Fitting an antibody to the helices of 2-hydroxymuconate tautomerase

An exposed valine sits on a helical face of 2-hydroxymuconate tautomerase from Pseudomonadota, offering a nonpolar foothold near a stretch of acidic residues. The binder for this site is an antibody Fv, numbered sequentially along each chain. Every structure and effect on binding described here is computed, not measured.

The target sequence is: MPFARLTMSLDLPVDQRRDLCNELTDLIASALGKRRELTSVLMEVMDVHHWTVGGTDQPTAAHLEVCVTAGTNTEEQKAVFMVGAMALLRSALPDLNPATYIVVKEHPGTDWGYDGRSQADRARRRG

The starting design is: VH: QVQLVQSGAEVKKPGASVKVSCKASGYTFTKHFIHWVRQAPGQGLEWVGWISPDVGISFYAQKFRGRVTMTRDTSISTAYMELSRLRSDDTAVYYCARLEVTSLRQAKMYWGRGTLVTVSS VL: QAVLTQPPSVSGAPGQRVTISCTGSSSNIGAGSRIHWYQQLPGTAPKLLIYGNSYRPSGVPDRFSGSKSGTSASLAITGLQAEDEADYYCQSGGIASLNLVFGGGTQLTVL

The two are predicted to dock like this:
Amino acid sequence: MPFARLTMSLDLPVDQRRDLCNELTDLIASALGKRRELTSVLMEVMDVHHWTVGGTDQPTAAHLEVCVTAGTNTEEQKAVFMVGAMALLRSALPDLNPATYIVVKEHPGTDWGYDGRSQADRARRRG
Amino acid sequence: QVQLVQSGAEVKKPGASVKVSCKASGYTFTKHFIHWVRQAPGQGLEWVGWISPDVGISFYAQKFRGRVTMTRDTSISTAYMELSRLRSDDTAVYYCARLEVTSLRQAKMYWGRGTLVTVSS
Amino acid sequence: QAVLTQPPSVSGAPGQRVTISCTGSSSNIGAGSRIHWYQQLPGTAPKLLIYGNSYRPSGVPDRFSGSKSGTSASLAITGLQAEDEADYYCQSGGIASLNLVFGGGTQLTVL
Repeated sequence: MPFARLTMSLDLPVDQRRDLCNELTDLIASALGKRRELTSVLMEVMDVHHWTVGGTDQPTAAHLEVCVTAGTNTEEQKAVFMVGAMALLRSALPDLNPATYIVVKEHPGTDWGYDGRSQADRARRRG
Repeated sequence: QVQLVQSGAEVKKPGASVKVSCKASGYTFTKHFIHWVRQAPGQGLEWVGWISPDVGISFYAQKFRGRVTMTRDTSISTAYMELSRLRSDDTAVYYCARLEVTSLRQAKMYWGRGTLVTVSS
Repeated sequence: QAVLTQPPSVSGAPGQRVTISCTGSSSNIGAGSRIHWYQQLPGTAPKLLIYGNSYRPSGVPDRFSGSKSGTSASLAITGLQAEDEADYYCQSGGIASLNLVFGGGTQLTVL
């Protein structure tokens, strides 16, 4: 059920973008315990001229955000995900600055959902 | 050149613990994960988990959670795998391996020679 | 636990072509998961033979090739040689996502 947004400054060949999407989807499933078939990944490419670290333009940059339901992941699961995601990004995007951010955005189950139903409603229906 | 040198064979009784070491050389130890994979006699390969030597974070296969602990000592470039509450079906060769990924299509894997752990009464 | 199914054994004569299958599902291979192949000679550690479905690492002879279609992957060995007698494993999961799932292995006998 998670939604992930990956923003990158480097446009990758179609095959490499597909590989990265599948690797990220697999990592979300293994590290965060989410259903692979419901994991949505959006990949965006941005102009390098507007991405800085410490005020310095970065030739290669990335930012990753993953939305999950609050209370469904432990601190340890998030730490494993951040370590694995950083390694994945480095394998696809050379020379990433260490100040590359991976954010786990926790939402109350009432505040998001899919197919028109909140995660809180889905949790109540499961019992 | 990349080398992973593992500790010697161990014989243990059921209920004991074993700690296998894996000393790395020929690369910057903290830059690459160390995987642990075991192989019981006459059986296939079974992934146990990995450790990030830089951060010290580990991730274990479900089957081993609660019994395995992976650690490292960065000052001597050495990774460790400790398996507790041993049983006879834990008898296996335990390998450490380093995966080098310079792109998603150019991966190399470097394996230790393995450490035989025998669990018998 | 084998979510990847391999034949337990295959055989071939010197100079022949053999193939080793690795059958997965719509949730792994069919969903774009990559398949890697390992060779394990008797008494030795496994060696990465094919990565990312079809790519050969440096030092692997070109008579080894890999392919993937649908929910299955295949390792092909042409010009079979006595030294090819080994166990062969497929492995799914992202190499960079660090979750390694091995097939049950295939024992290749050179007749």

That valine is target V83, initially surrounded by heavy-chain F33, W50, V55 and I57. Each variant is built on the best design so far and compared with it.

What happens to binding when the antibody carries heavy-chain F33Y/S52L/F59Q and light-chain S27D? It is predicted to deteriorate. Heavy-chain Y33 adds hydrogen bonds to the target backbone at V80 and G84, and L52 rests against target V83. However, heavy-chain W50 and I57 lose V83, Q59 gives up target V80, and light-chain D27 makes no lasting contact. The lost nonpolar packing may outweigh the new bonds.

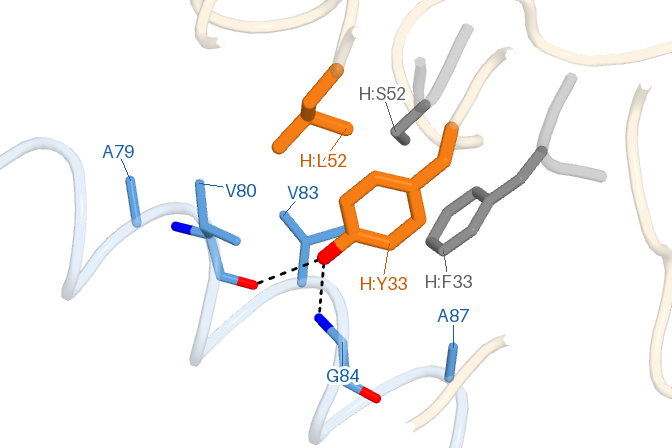
Heavy-chain F33Y/S52L near target V80, V83 and G84, with old side chains gray, new ones orange and target residues blue. Here and below, any dashes link polar atoms that lie close in one sampled model; the description keeps to bonds found in a majority of the models.

In the light-chain R34K/G94K variant, is binding diminished or enhanced? Neither, as predicted binding stays about level. Both positions previously only graze the target. Now K34 forms a salt bridge with target D19 and K94 lies against target E23. Lysine suits these acidic neighbors, but the added contacts bring no clear gain, and the variant is set aside.

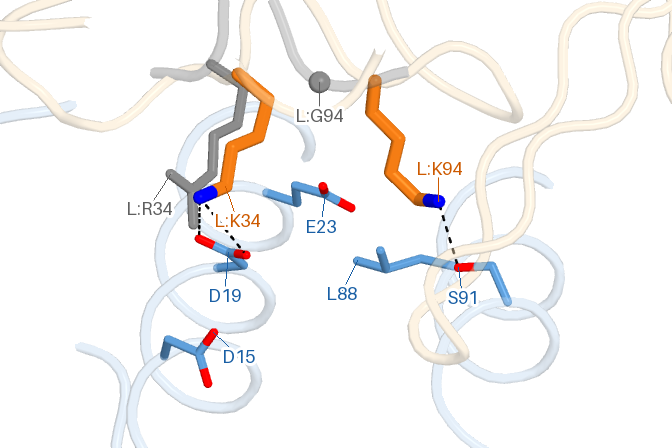
Light-chain R34K/G94K near target D15, D19 and E23.

What do heavy-chain S52D and light-chain A96G do to binding? They enhance it in the prediction, and both are kept. Where light-chain A96 made only glancing contact, the G96 backbone hydrogen-bonds to target E23, S30 and the backbone of L27. Removing a methyl group plausibly lets the loop settle closer to the helix. Heavy-chain D52 also meets target V83 more fully than serine did, although three heavy-chain residues lose target V80. Neither substitution can take the credit alone.

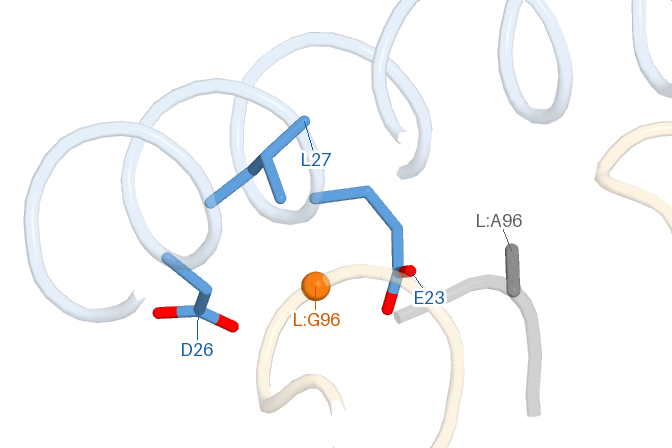
Light-chain A96G near target E23, D26 and L27, with the old binder laid onto the new pose.

Is heavy-chain I57V with light-chain R34K an upgrade over the best design so far? Yes, it is a predicted upgrade, and both carry forward. The shorter heavy-chain V57 trades target A79 for V80 while keeping V83. Light-chain K34 preserves a salt bridge to target D19 that arginine has by now also formed. Elsewhere, heavy-chain S103 gains a hydrogen bond to the backbone of target S91, so the benefit may lie in a subtle adjustment of fit.

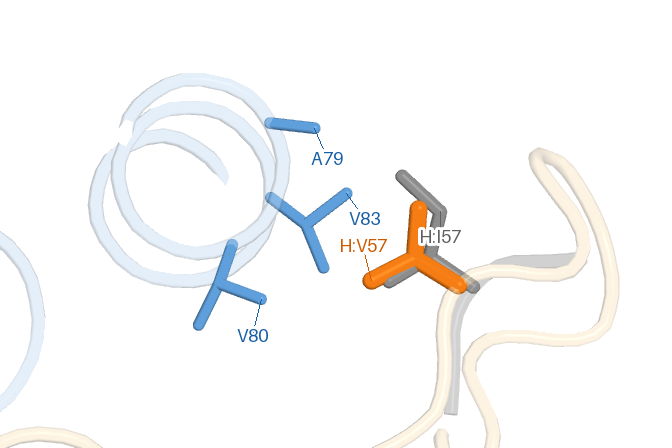
Heavy-chain I57V near target A79, V80 and V83.

Does heavy-chain V55T/S58A help or harm binding? Neither, really, according to the prediction, so the pair is not kept. Threonine resembles valine in shape and maintains the contact with target V83, while position 58 loses only a faint touch on target V80.

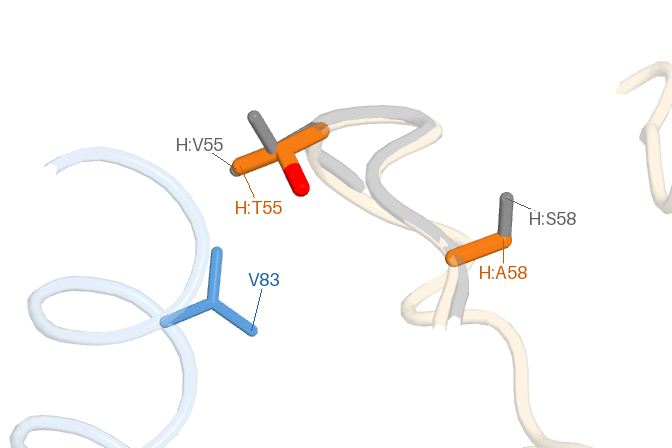
Heavy-chain V55T/S58A with target V83.

What happens to binding with heavy-chain D52Y and light-chain S97K? It is expected to stay level, and neither is retained. Heavy-chain Y52 keeps target V83 and adds a hydrogen bond to target R90, while light-chain K97 gains a salt bridge to target D26. Two costs may offset this: heavy-chain V55 loses V83, and heavy-chain K31 now sits near the like charge of R90.

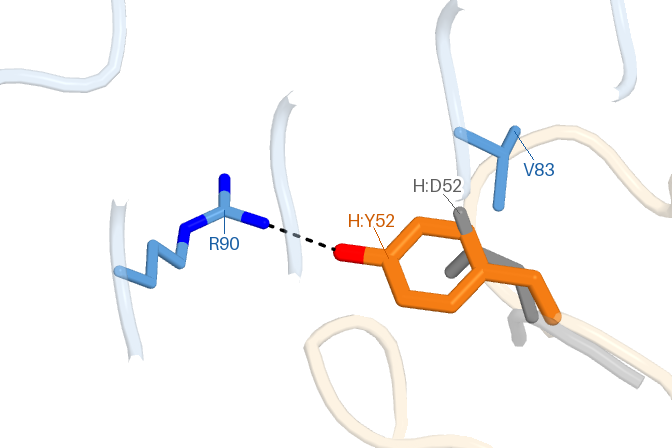
Heavy-chain D52Y near target V83 and R90.

With heavy-chain V55N and light-chain K34Y, is binding diminished or enhanced? Predicted binding is diminished. The polar heavy-chain N55 scarcely reaches target V83, which valine had covered. Light-chain Y34 still touches target D19 but replaces the salt bridge with a hydrogen bond. Either loss could contribute.

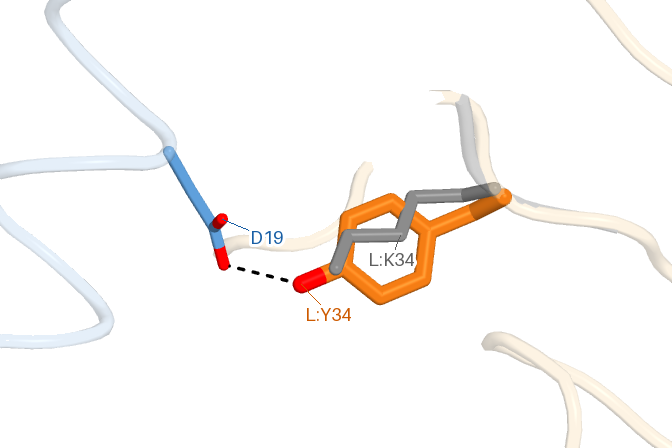
Light-chain K34Y beside target D19.

What does light-chain S97H/L98Y do to binding? It severely impairs modelled binding. L98 had nestled among target L27, S30, A31 and V80, spanning two helices. The bulkier tyrosine reaches only target D26 and L27, and H97 has no stable partner. The antibody shifts, and light-chain G96 loses its bond to target E23, suggesting that the ring fits this spot poorly.

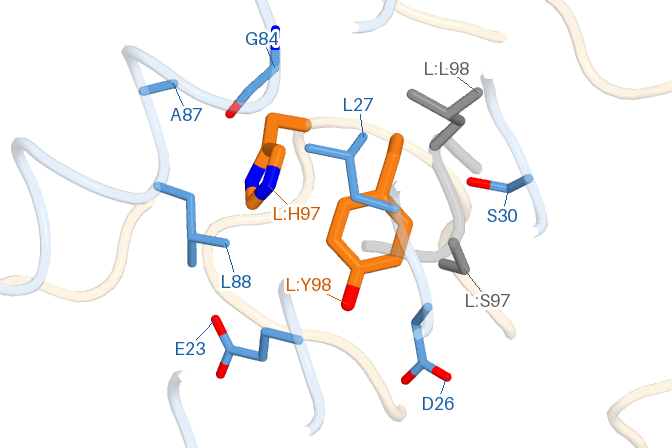
Light-chain S97H/L98Y near target D26, L27 and S30.

Is heavy-chain V57E/T102H with light-chain I95Y/L98S an upgrade? No, it is a steep predicted downgrade. No reliable bound arrangement emerges, so there are no new contacts to interpret. Three nonpolar contact residues change at once: heavy-chain V57, light-chain L98 and light-chain I95, which had covered target G84, A87 and L88. Making them charged, small or bulky plausibly disrupts the fit.

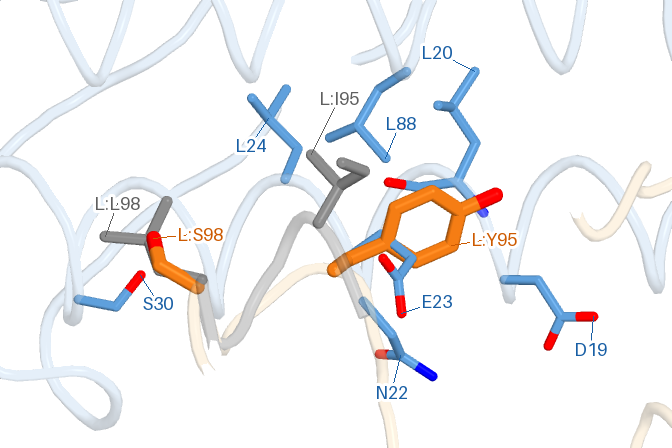
Light-chain I95Y/L98S laid onto the earlier design's pose, near target E23, S30 and L88.

Does heavy-chain F33Y/L104R help or harm binding? It greatly harms computed binding. Y33 touches target V83 and A87 just as phenylalanine did, and R104 reaches target Q16 and P94 where leucine had no regular partner. Heavy-chain S103 loses its bond to target S91, but the contacts hardly explain so large a drop.

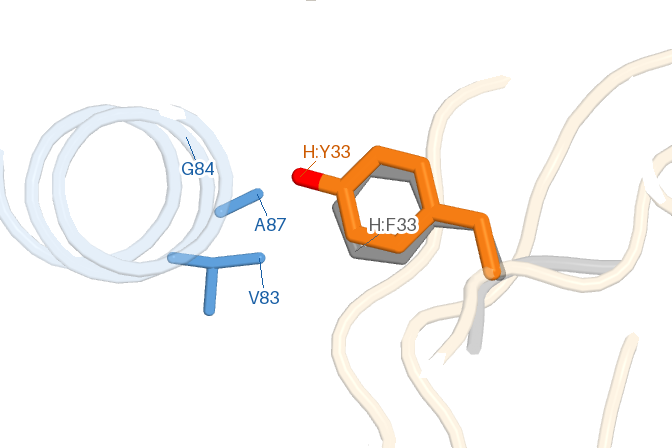
Heavy-chain F33Y near target V83, G84 and A87.

What happens to binding with heavy-chain H32Y and light-chain K34R/G96A/L100P? It is predicted to deteriorate. Light-chain A96 keeps the backbone bond to target E23 but loses those to L27 and S30, and the antibody shifts. Light-chain R34 pairs with both target D15 and D19 without rescuing the variant, while heavy-chain 32 and light-chain 100 remain out of contact. This again suggests a preference for glycine at light-chain 96.

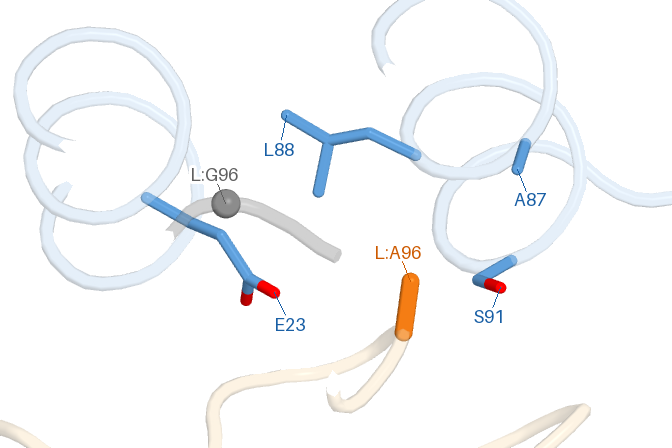
Light-chain G96A near target E23, A87 and L88, with the old binder laid onto the new pose.

In the light-chain K34R/I95Q variant, is binding diminished or enhanced? It is sharply diminished in the prediction. Q95 only skims target G84, A87 and L88, which isoleucine had covered, and the salt bridge from position 34 moves from target D19 to E23. Since earlier designs tolerate R34, a polar amide facing a nonpolar patch seems the likelier cause.

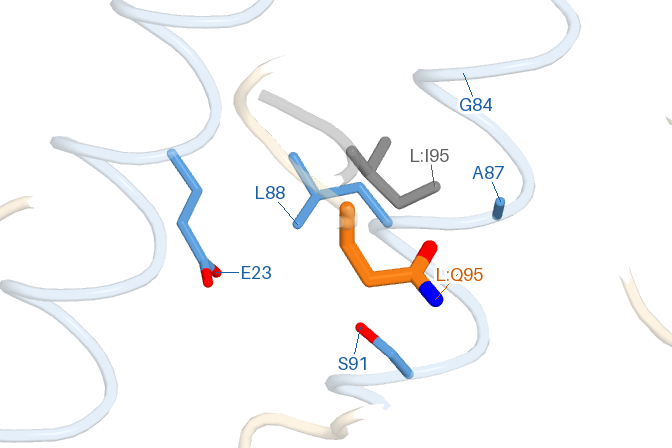
Light-chain I95Q near target G84, A87 and L88.

What do heavy-chain V57I/R105F and light-chain G32S/L98I do to binding? They are predicted to impair it badly. Heavy-chain F105 forfeits the salt bridge to target D15. Light-chain I98 keeps target L27 and gains G84 but loses S30, A31 and V80 as the antibody shifts. Heavy-chain I57 adds target A79, and light-chain S32 makes no lasting contact. Both the lost charge and isoleucine's different branching may matter.

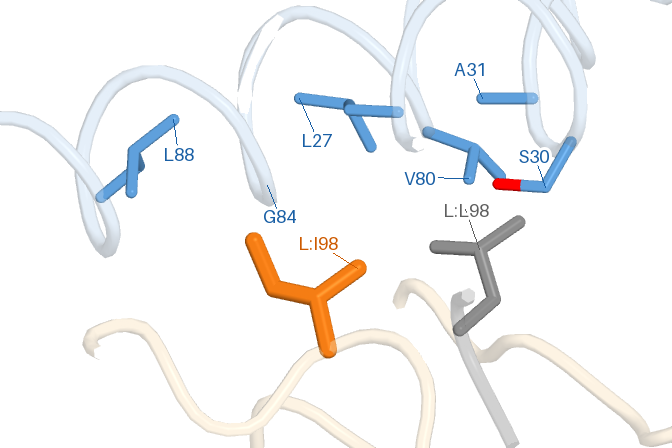
Light-chain L98I near target L27, S30, A31 and V80.

Is heavy-chain V55T/S103G/K108L with light-chain N99K an upgrade? Yes, it is a predicted upgrade, and all four are kept. Heavy-chain S103 had bonded to the backbone of target S91 and touched A92. G103 now bonds to both the backbone and side chain of S91, perhaps through glycine's greater flexibility. Heavy-chain T55 holds target V83, and heavy-chain W50 and F59 regain target V80. Heavy-chain 108 and light-chain 99 stay out of contact, though indirect effects are possible.

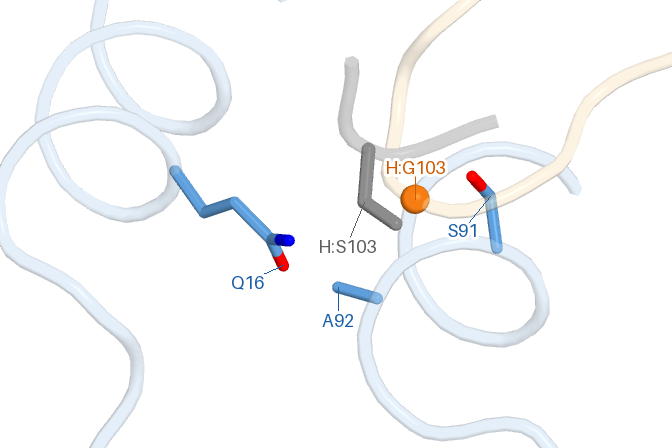
Heavy-chain S103G near target Q16, S91 and A92.

This variant is the best overall, with far better predicted binding than the start. It carries heavy-chain S52D/V55T/I57V/S103G/K108L and light-chain R34K/A96G/N99K.

Its sequence is: VH: QVQLVQSGAEVKKPGASVKVSCKASGYTFTKHFIHWVRQAPGQGLEWVGWIDPDTGVSFYAQKFRGRVTMTRDTSISTAYMELSRLRSDDTAVYYCARLEVTGLRQALMYWGRGTLVTVSS VL: QAVLTQPPSVSGAPGQRVTISCTGSSSNIGAGSKIHWYQQLPGTAPKLLIYGNSYRPSGVPDRFSGSKSGTSASLAITGLQAEDEADYYCQSGGIGSLKLVFGGGTQLTVL

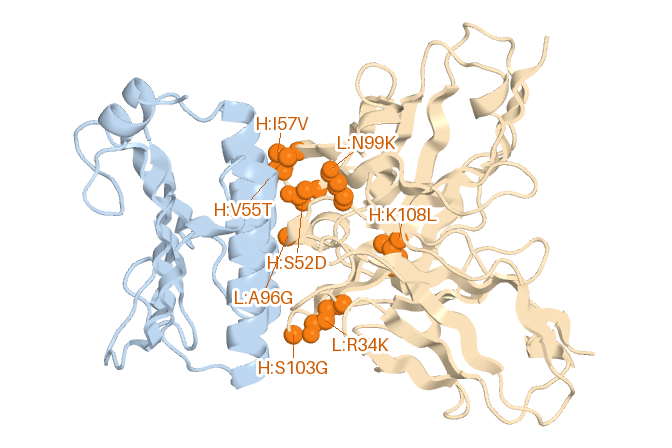
The final complex, with the target pale blue, the binder pale orange and side chains that differ from the start as orange spheres.

What does this target want from a binder? The predictions favor covering target V80 and V83 with aromatic heavy-chain F33, W50 and F59, supported by compact side chains at heavy-chain 52, 55 and 57. They favor light-chain isoleucine at 95 against target G84 and L88, and light-chain leucine at 98 between target L27 and V80. Glycines at light-chain 96 and heavy-chain 103 appear to help the loop backbones bond to the helices. Near target D19, the favored design places a positive charge at light-chain 34 and packs heavy-chain L104 against the surface.

Because the substitutions come in groups, the warnings are inferences. The predictions discourage polar or differently shaped replacements at light-chain 95 and 98, tyrosine at heavy-chain 33, and removing positive charges that face target D15 and D19. Extra salt bridges alone bring no clear predicted gain, so preserving the close nonpolar fit comes first.